The target is a response regulator from Ekhidna sp., possibly a single domain of it: MINNRAVEDELHILLIDDDPMINFLNKIIIEKSNIGAKISEITQAEHALKEISVGNLNPSLILLDLNMPVMDGWEFVEQFEKLSNRSLGAKIIILSSSINPSDKEKASSLSTISDFYSKPLSLEMIKEIKDRFVN

The starting design is a minibinder of 87 residues: DKDEEEKKFLKFMKEVIKKAKEFLKKSKHGEDDEDKKEIKKKIKSKLRRGLEVFDFFEDSDDSDDEDDELEKEKKALKKGLLKLLRQ

Predicted structure:
């Protein structure tokens, strides 16, 4: 039995990281924060892009790893922006193992990118996400 | 449900620990380079995240006496994880 989607402002977070264990660990941390979000996990950026493009996924927020094989995080952002002229309302938060000035500047120049956080995803970051994206 | 999540977490942590042991053995044979240092950092970051998640499941230590095998496995995996982080 599939539960109905909440009518209220339900946040749908999509986790994109080529390591399924990282996706799962982040999902648990988000769940334990009681943010009330629906969480989807995908390991391949191209697969995520395809699912969004055909309407199978409609996330409100994407937590995106930069360093992935085949299609890295910056390639995903580029293709995502081409895919949705209206942006579908989705925002991207980049998670990186290190924050360098070049990547941070690039992220700040793109309105689709809401934030650029260092890994690991912390409870403080999740609280900030709740404050900004739940209302 | 929480028991299903914990079992899935332990399954993943078994894989993380196994791959970390295999990589660290290979790193002892090869010389340090930038790619191996980066992979080692990613492994340690994943181990530290896993340790954080262990804390979420330890709070209910006395909640279910019928999961003694799960508790033994959880303790063994956490011990192995801590040993790898101290290397």
């Amino acid at each position: 039995m599939i539960n109905n989607r909440a009518v209220e402002d339900e946040l749908h977070i999509l986790l994109i990281d080529d390591d399924p264990m990282i996706n799962f660990l982040n999902k648990i941390i988000i769940e334990k924060s009681n943010i009330g979000a629906k969480i989807s996990e995908i390991t391949q950026a191209e697969h995520a892009l395809k699912e969004i493009s055909v309407g199978n996924l409609n996330p409100s927020l994407i937590l995106l790893d930069l360093n992935m094989p085949v299609m890295d995080g910056w390639e995903f952002v580029e293709q995502f922006e081409k895919l949705s002229n209206r942006s579908l309302g989705a925002k991207i938060i980049i998670l990186s193992s290190s924050i360098n000035p070049s990547d941070k500047e690039k992220a700040s120049s793109l309105s689709t990118i809401s934030d650029f956080y260092s890994k690991p995803l912390s409870l403080e970051m999740i609280k900030e996400i709740k404050d900004r994206f739940v209302n | 449900d929480k028991d299903e999540e914990e079992k899935k977490f332990l399954k993943f942590m078994k894989e993380v620990i196994k791959k970390a042991k295999e990589f660290l053995k290979k790193s002892k044979h090869g010389e340090d380079d930038e790619d191996k240092k980066e992979i080692k950092k990613k492994i340690k970051s994943k181990l530290r995240r896993g340790l954080e998640v262990f804390d979420f499941f330890e709070d209910s230590d006395d909640s279910d006496d019928e999961d003694d095998e799960l508790e033994k496995e959880k303790k063994a995996l956490k011990k192995g994880l801590l040993k790898l982080l101290r290397q």

The site centers on a hydrophobic helical face of the target, formed by M21, F24, L25, I28 and I29, with the charged E31 and K32 at one end and loop residue D19 at the other. The binder covers it with F9, F12 and V16 from helix 1 and R49, V53, F56 and F57 from helix 2. All structures and binding effects described here come from computation, and none has been measured. Every replacement is in the binder.

## Mutant 1: K2E+K46E

K2E+K46E is predicted to diminish binding, and the model cannot place the mutant reliably. In helix 1, K2 sits near the like-charged target K32, so glutamate looks reasonable there. In helix 2, however, K46 forms a salt bridge with target D19, which glutamate would turn into a repulsion. That may outweigh any benefit at position 2.

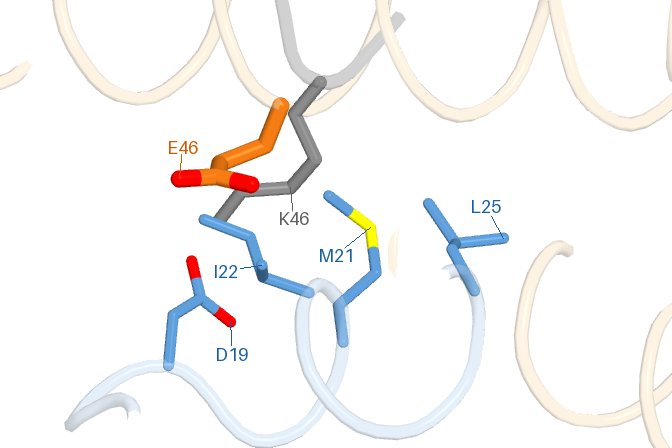
K46E beside target D19, M21, I22 and L25, with the old side chain gray, the new one orange and target residues blue. These views use one predicted model apiece and draw its polar contacts as dashes; the text goes by what most predictions agree on, which may be fewer bonds.

## Mutant 2: F12K+F56E

With F12K+F56E, computed binding goes down and no dependable pose emerges. Binder F12 lies against target M21 and F24, and binder F56 against target I29 and K32. Both replacements bring a charge to largely nonpolar surface, which is probably costly, even though E56 could in principle pair with the target's lysine.

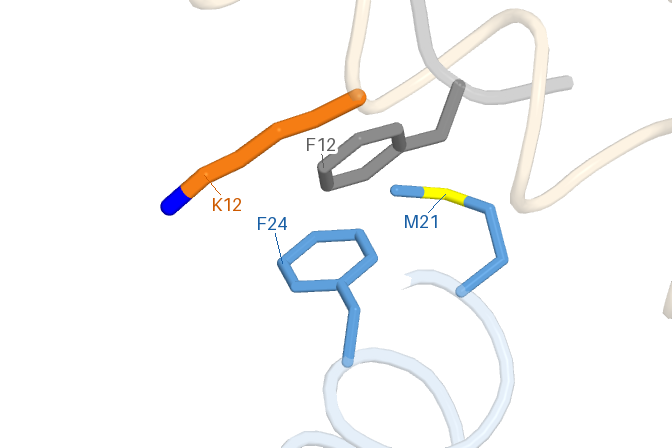
F12K with target M21 and F24.

## Mutant 3: E5N+F56Y

E5N+F56Y is predicted to bind more weakly than the starting design, with its placement uncertain. Asparagine removes the like-charge pairing of binder E5 with target E31, while tyrosine adds a hydroxyl to the ring touching target I29 and K32. Both seem mild, and the contacts do not reveal which is responsible.

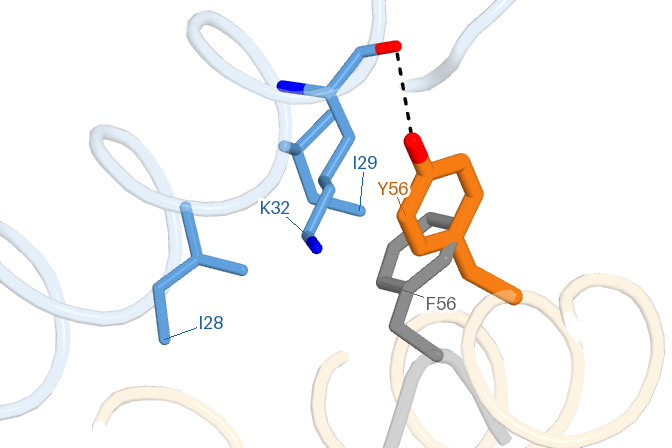
F56Y with target I28, I29 and K32.

## Mutant 4: F9L

F9L is less likely to bind, by the model, and yields no trustworthy pose. Binder F9 spans target F24, L25 and I28 in the middle of the hydrophobic face. Leucine is also nonpolar, so the loss suggests that the size or flat shape of the ring matters.

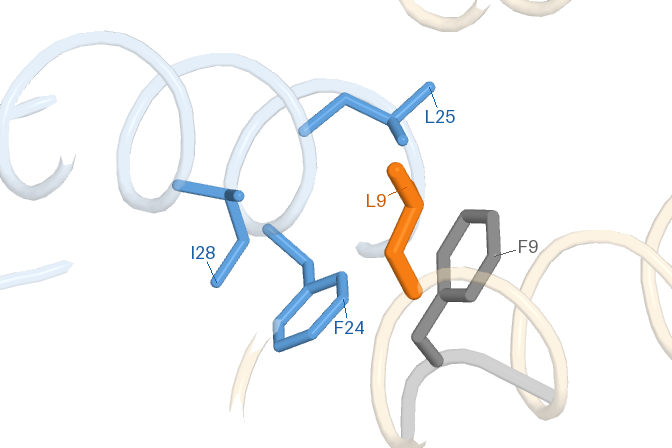
F9L facing target F24, L25 and I28.

## Mutant 5: E5Q+E15V

E5Q+E15V is predicted to be harmful, and the mutant's position on the target is unresolved. Binder E15 has no lasting target contact, and glutamine again removes the charge of binder E5 near target E31. Neutralizing E5 has now failed twice, each time alongside another replacement, so this apparent repulsion may not be worth relieving.

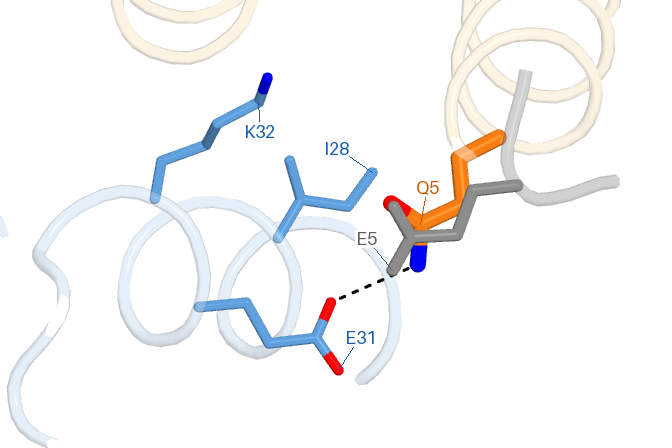
E5Q near target I28, E31 and K32.

## Mutant 6: R49Q

R49Q is predicted to boost binding and becomes the best design so far. Arginine touches target L25 and I29 and hydrogen-bonds to the backbone of target L121. Glutamine keeps that bond and the L25 contact, trading I29 for target P120 and L121. Binder R48 and E52 also reach target P120. A shorter, uncharged side chain seems to let helix 2 settle against this loop.

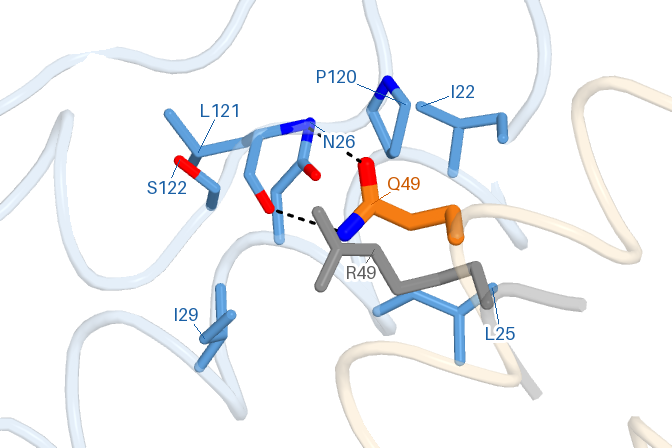
R49Q among target L25, I29, P120 and L121.

## Mutant 7: Q49R+F56D

Computed binding goes down sharply with Q49R+F56D, and no reliable pose remains. The first replacement undoes the previous gain. The second puts a short, charged side chain where binder F56 covers target I29, K32 and L123. The size of the drop suggests that losing this cover adds to the cost of restoring arginine.

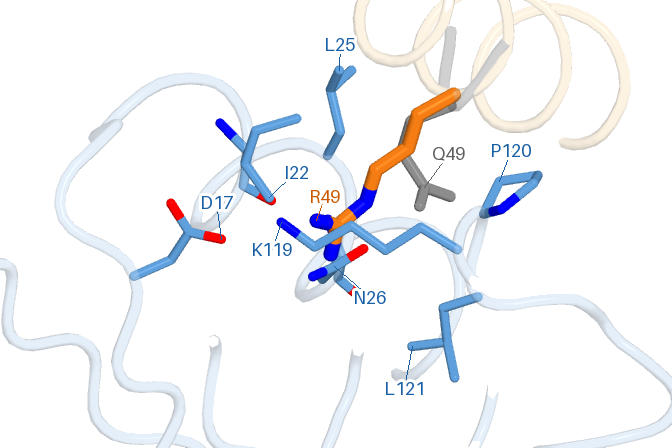
Q49R, laid onto the earlier design's pose, near target L25, P120 and L121.

## Mutant 8: F9I

F9I is predicted to bind more weakly than the R49Q design. Isoleucine still touches target F24 and I28 but loses target L25. As with leucine, a smaller aliphatic side chain appears unable to fill the space that the ring occupies.

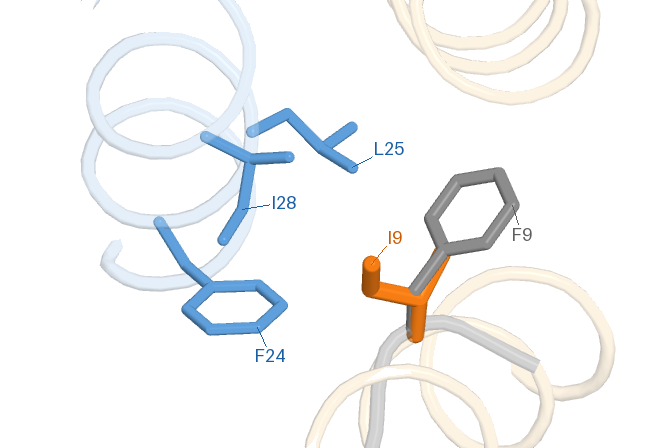
F9I with target F24, L25 and I28.

## Mutant 9: E38D+Q49I

E38D+Q49I is predicted to diminish binding. Shortening binder E38, in helix 2, removes its marginal contact with target N67. Isoleucine at 49 keeps target L25 and P120 and adds I22 and K119, but gives up both the packing and the hydrogen bond with target L121. Its branched shape may fit poorly, though E38D could share the blame.

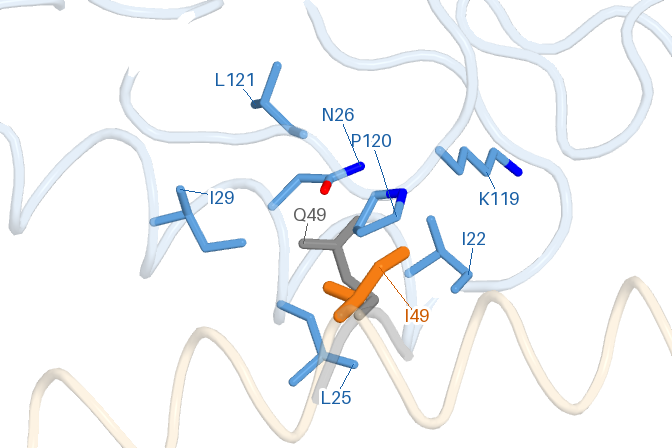
Q49I among target I22, L25, K119, P120 and L121.

## Mutant 10: K41R

K41R leaves computed binding about the same and is not kept. Binder K41, in helix 2, only grazes target S98, and arginine finds no regular partner. This edge position seems to contribute little with either basic residue.

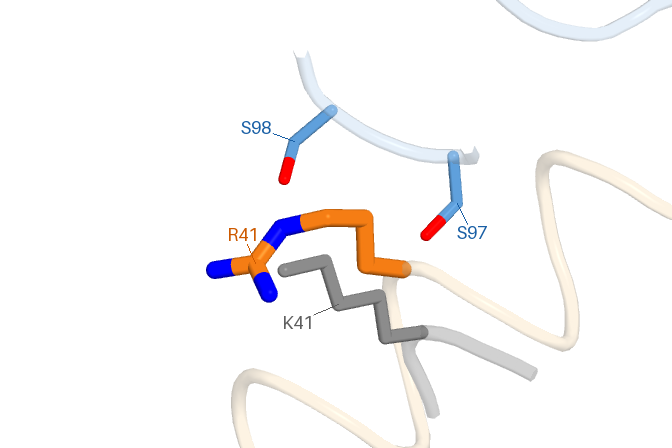
K41R near target S97 and S98.

## Mutant 11: Q49M

Q49M is predicted to be harmless but brings no gain, so glutamine stays. Methionine touches target I22, L25 and P120 without the hydrogen bond to target L121, and binder V53 loses target L25. The bond is therefore dispensable in the model, perhaps because a flexible, uncharged side chain can compensate through nonpolar packing.

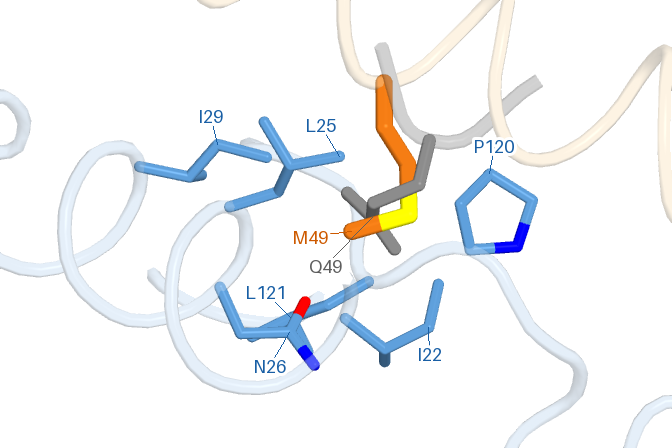
Q49M among target I22, L25, P120 and L121.

## Mutant 12: F12V+G50S

F12V+G50S is predicted to bind more tightly and joins R49Q in the best design so far. Valine keeps the contacts with target M21 and F24, while serine, like glycine, just brushes target L25. New polar contacts appear elsewhere: binder E5 forms a salt bridge with target K32, and binder E38 and K42 hydrogen-bond to target N67, the latter through its backbone. Less bulk at 12 may reseat the binder, and serine may steady helix 2, but their effects cannot be separated.

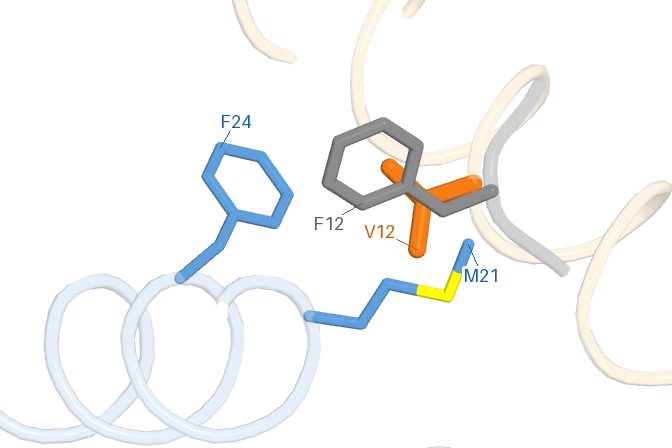
F12V against target M21 and F24.

## Mutant 13: K42H

K42H is far less likely to bind, by the model. Binder K42 forms a salt bridge with target D18, lies against target N67 and hydrogen-bonds to its backbone. Histidine, shorter and mostly neutral, only skims target N67 and S97, and binder E38 loses its hydrogen bond too. This polar cluster appears to depend on lysine's reach and charge.

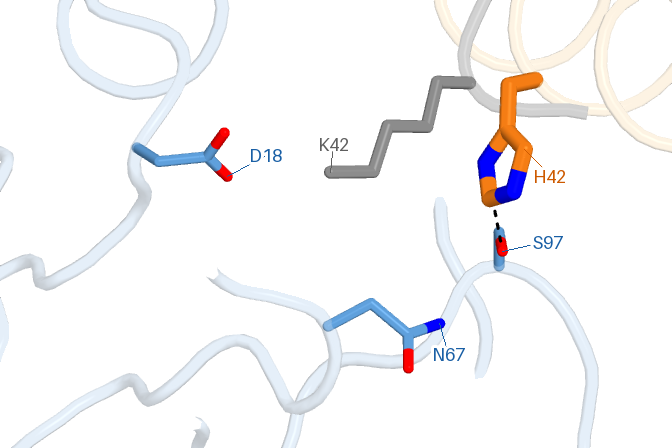
K42H near target D18, N67 and S97.

## Mutant 14: S50W

S50W is predicted to be very harmful, leaving the model without a credible pose. Binder S50 makes only light contact with target L25, but that need not mean there is room to spare. Tryptophan probably crowds the surface and pushes helix 2 away.

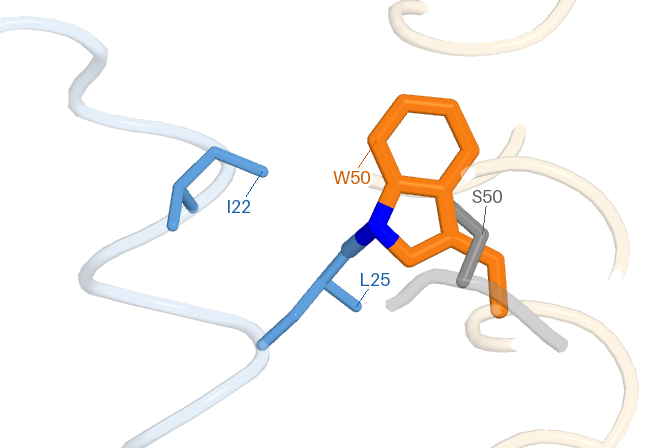
S50W beside target I22 and L25.

## Mutant 15: E5D+E52D

With E5D+E52D, computed binding goes down steeply. Binder D5 stays near target I28 and E31 but loses the salt bridge to target K32. Binder D52 lets go of target P120 and S122 and only grazes I29. Although binder Q49 gains a hydrogen bond to target N26, it stops packing against target L121, and binder K42 loses its salt bridge and packing. Shortening these acids seems to shift the whole interface.

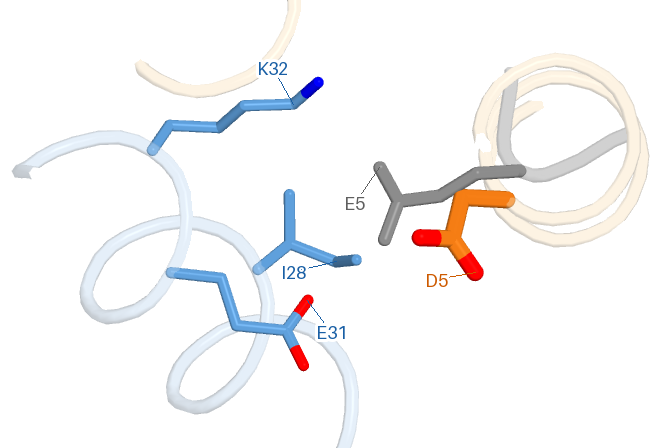
E5D near target I28, E31 and K32.

## Mutant 16: F9V+V53A

F9V+V53A is predicted to diminish binding greatly, and no convincing pose is found. In the best design so far, binder F9 and V53 both rest on target L25, and V53 also touches target I28. Shrinking both probably hollows out the center of the interface, in line with the earlier losses at position 9.

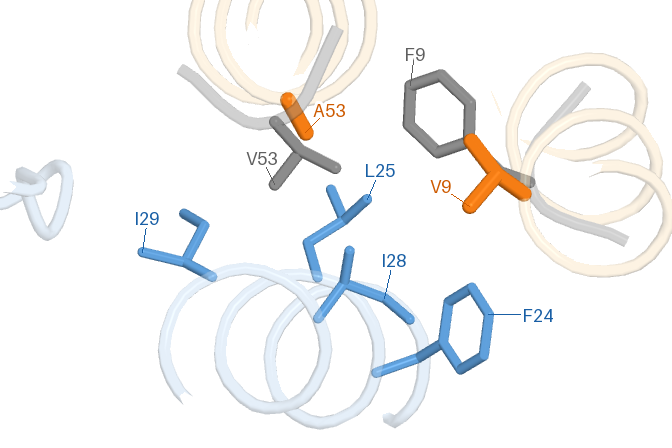
F9V+V53A facing target F24, L25, I28 and I29.

## Mutant 17: K46L+S60E

K46L+S60E is predicted to be helpful, and both replacements are carried forward. Leucine keeps lysine's contacts with target M21 and I22 but drops the salt bridge to target D19, which binder K19 takes over. Binder M13 gains target L25, while binder E15 loses target M21 and binder F57 loses target K32. Loop position 60 has no steady contact before or after. Leucine's fit to the nonpolar surface is the likelier cause, though it is not tested alone.

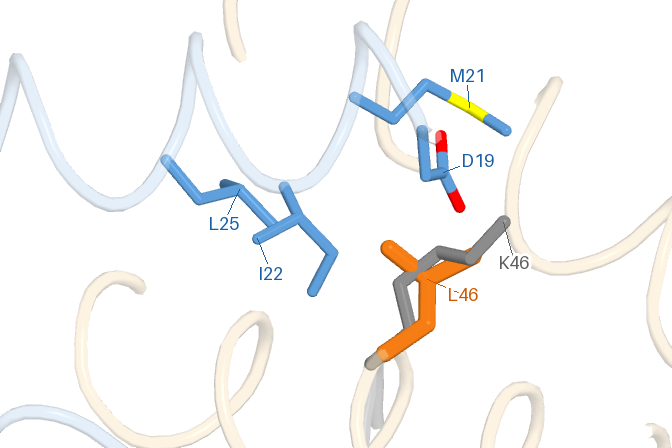
K46L with target D19, M21, I22 and L25.

## Mutant 18: S45V+E52I

S45V+E52I makes no clear difference to computed binding and is set aside. Valine, in helix 2, makes fuller contact than serine with target S97 and K119. Isoleucine at 52 trades target S122 for P120 and removes a like charge near target E124, and binder R48 gains a hydrogen bond to the backbone of target K119. The contacts do not explain why these apparent gains bring no benefit.

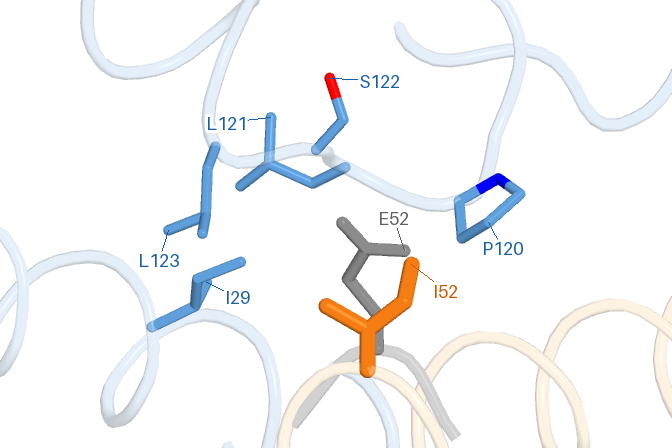
E52I near target P120, L121, S122 and L123.

## Mutant 19: E52I+R86K

E52I+R86K is predicted to bind about as well as the best design so far and is not adopted. Binder I52 again moves from target S122 to P120, and binder K41 picks up target S98. Position 86, in helix 3, makes no lasting target contact with either residue. Position 52 thus seems not to need a negative charge.

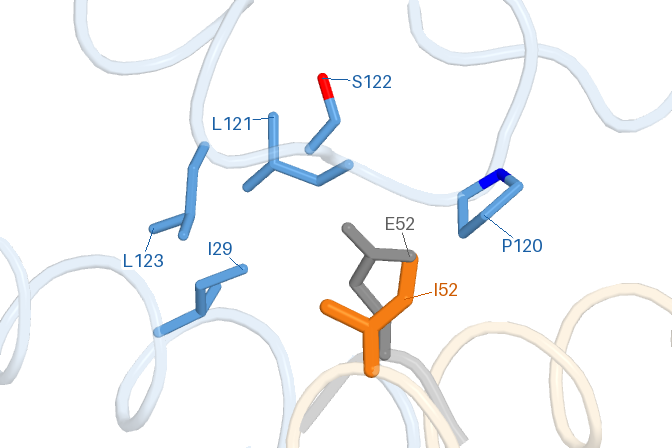
E52I beside target P120 and S122.

## The resulting design

The best design overall is mutant 17, carrying F12V+K46L+R49Q+G50S+S60E. It is predicted to bind far more tightly than the starting design, and its interface is modelled with confidence.

Its sequence is: DKDEEEKKFLKVMKEVIKKAKEFLKKSKHGEDDEDKKEIKKKIKSLLRQSLEVFDFFEDEDDSDDEDDELEKEKKALKKGLLKLLRQ

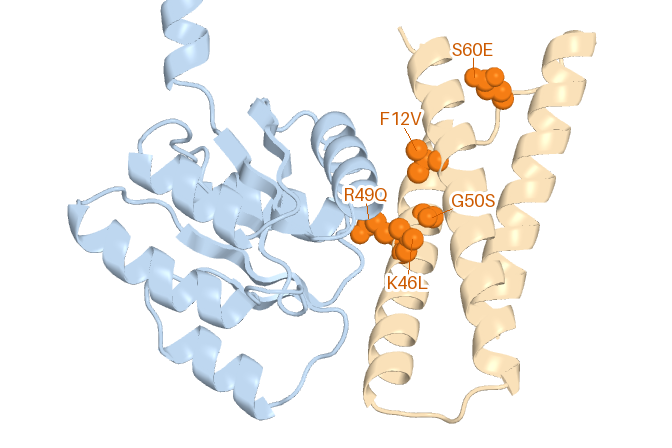
The whole final complex, with the target pale blue, the binder pale orange and the side chains that differ from the start as orange spheres.

## What this target wants

The predictions favor nonpolar cover over the target's helical face from M21 to I29. Binder F9 is central and does better than leucine or isoleucine. Binder V53 and F56 extend that cover, while valine suffices at 12 and leucine suits 46, although these four positions are only tested in pairs of replacements. Position 50 appears to need a small side chain. Beside target P120 and L121, position 49 favors an uncharged, flexible residue such as glutamine or methionine.

Around this core, the predictions favor long charged side chains that reach their partners: binder K42 to target D18 and N67, binder E5 to target K32 and, though untested, binder K19 to target D19. Position 52 accepts glutamate or isoleucine. The predictions argue against a smaller residue at 9, histidine at 42, arginine at 49 and tryptophan at 50. Less directly, they also disfavor charges at 12 or 56, an acid at 46, and shortening the glutamates at 5 and 52.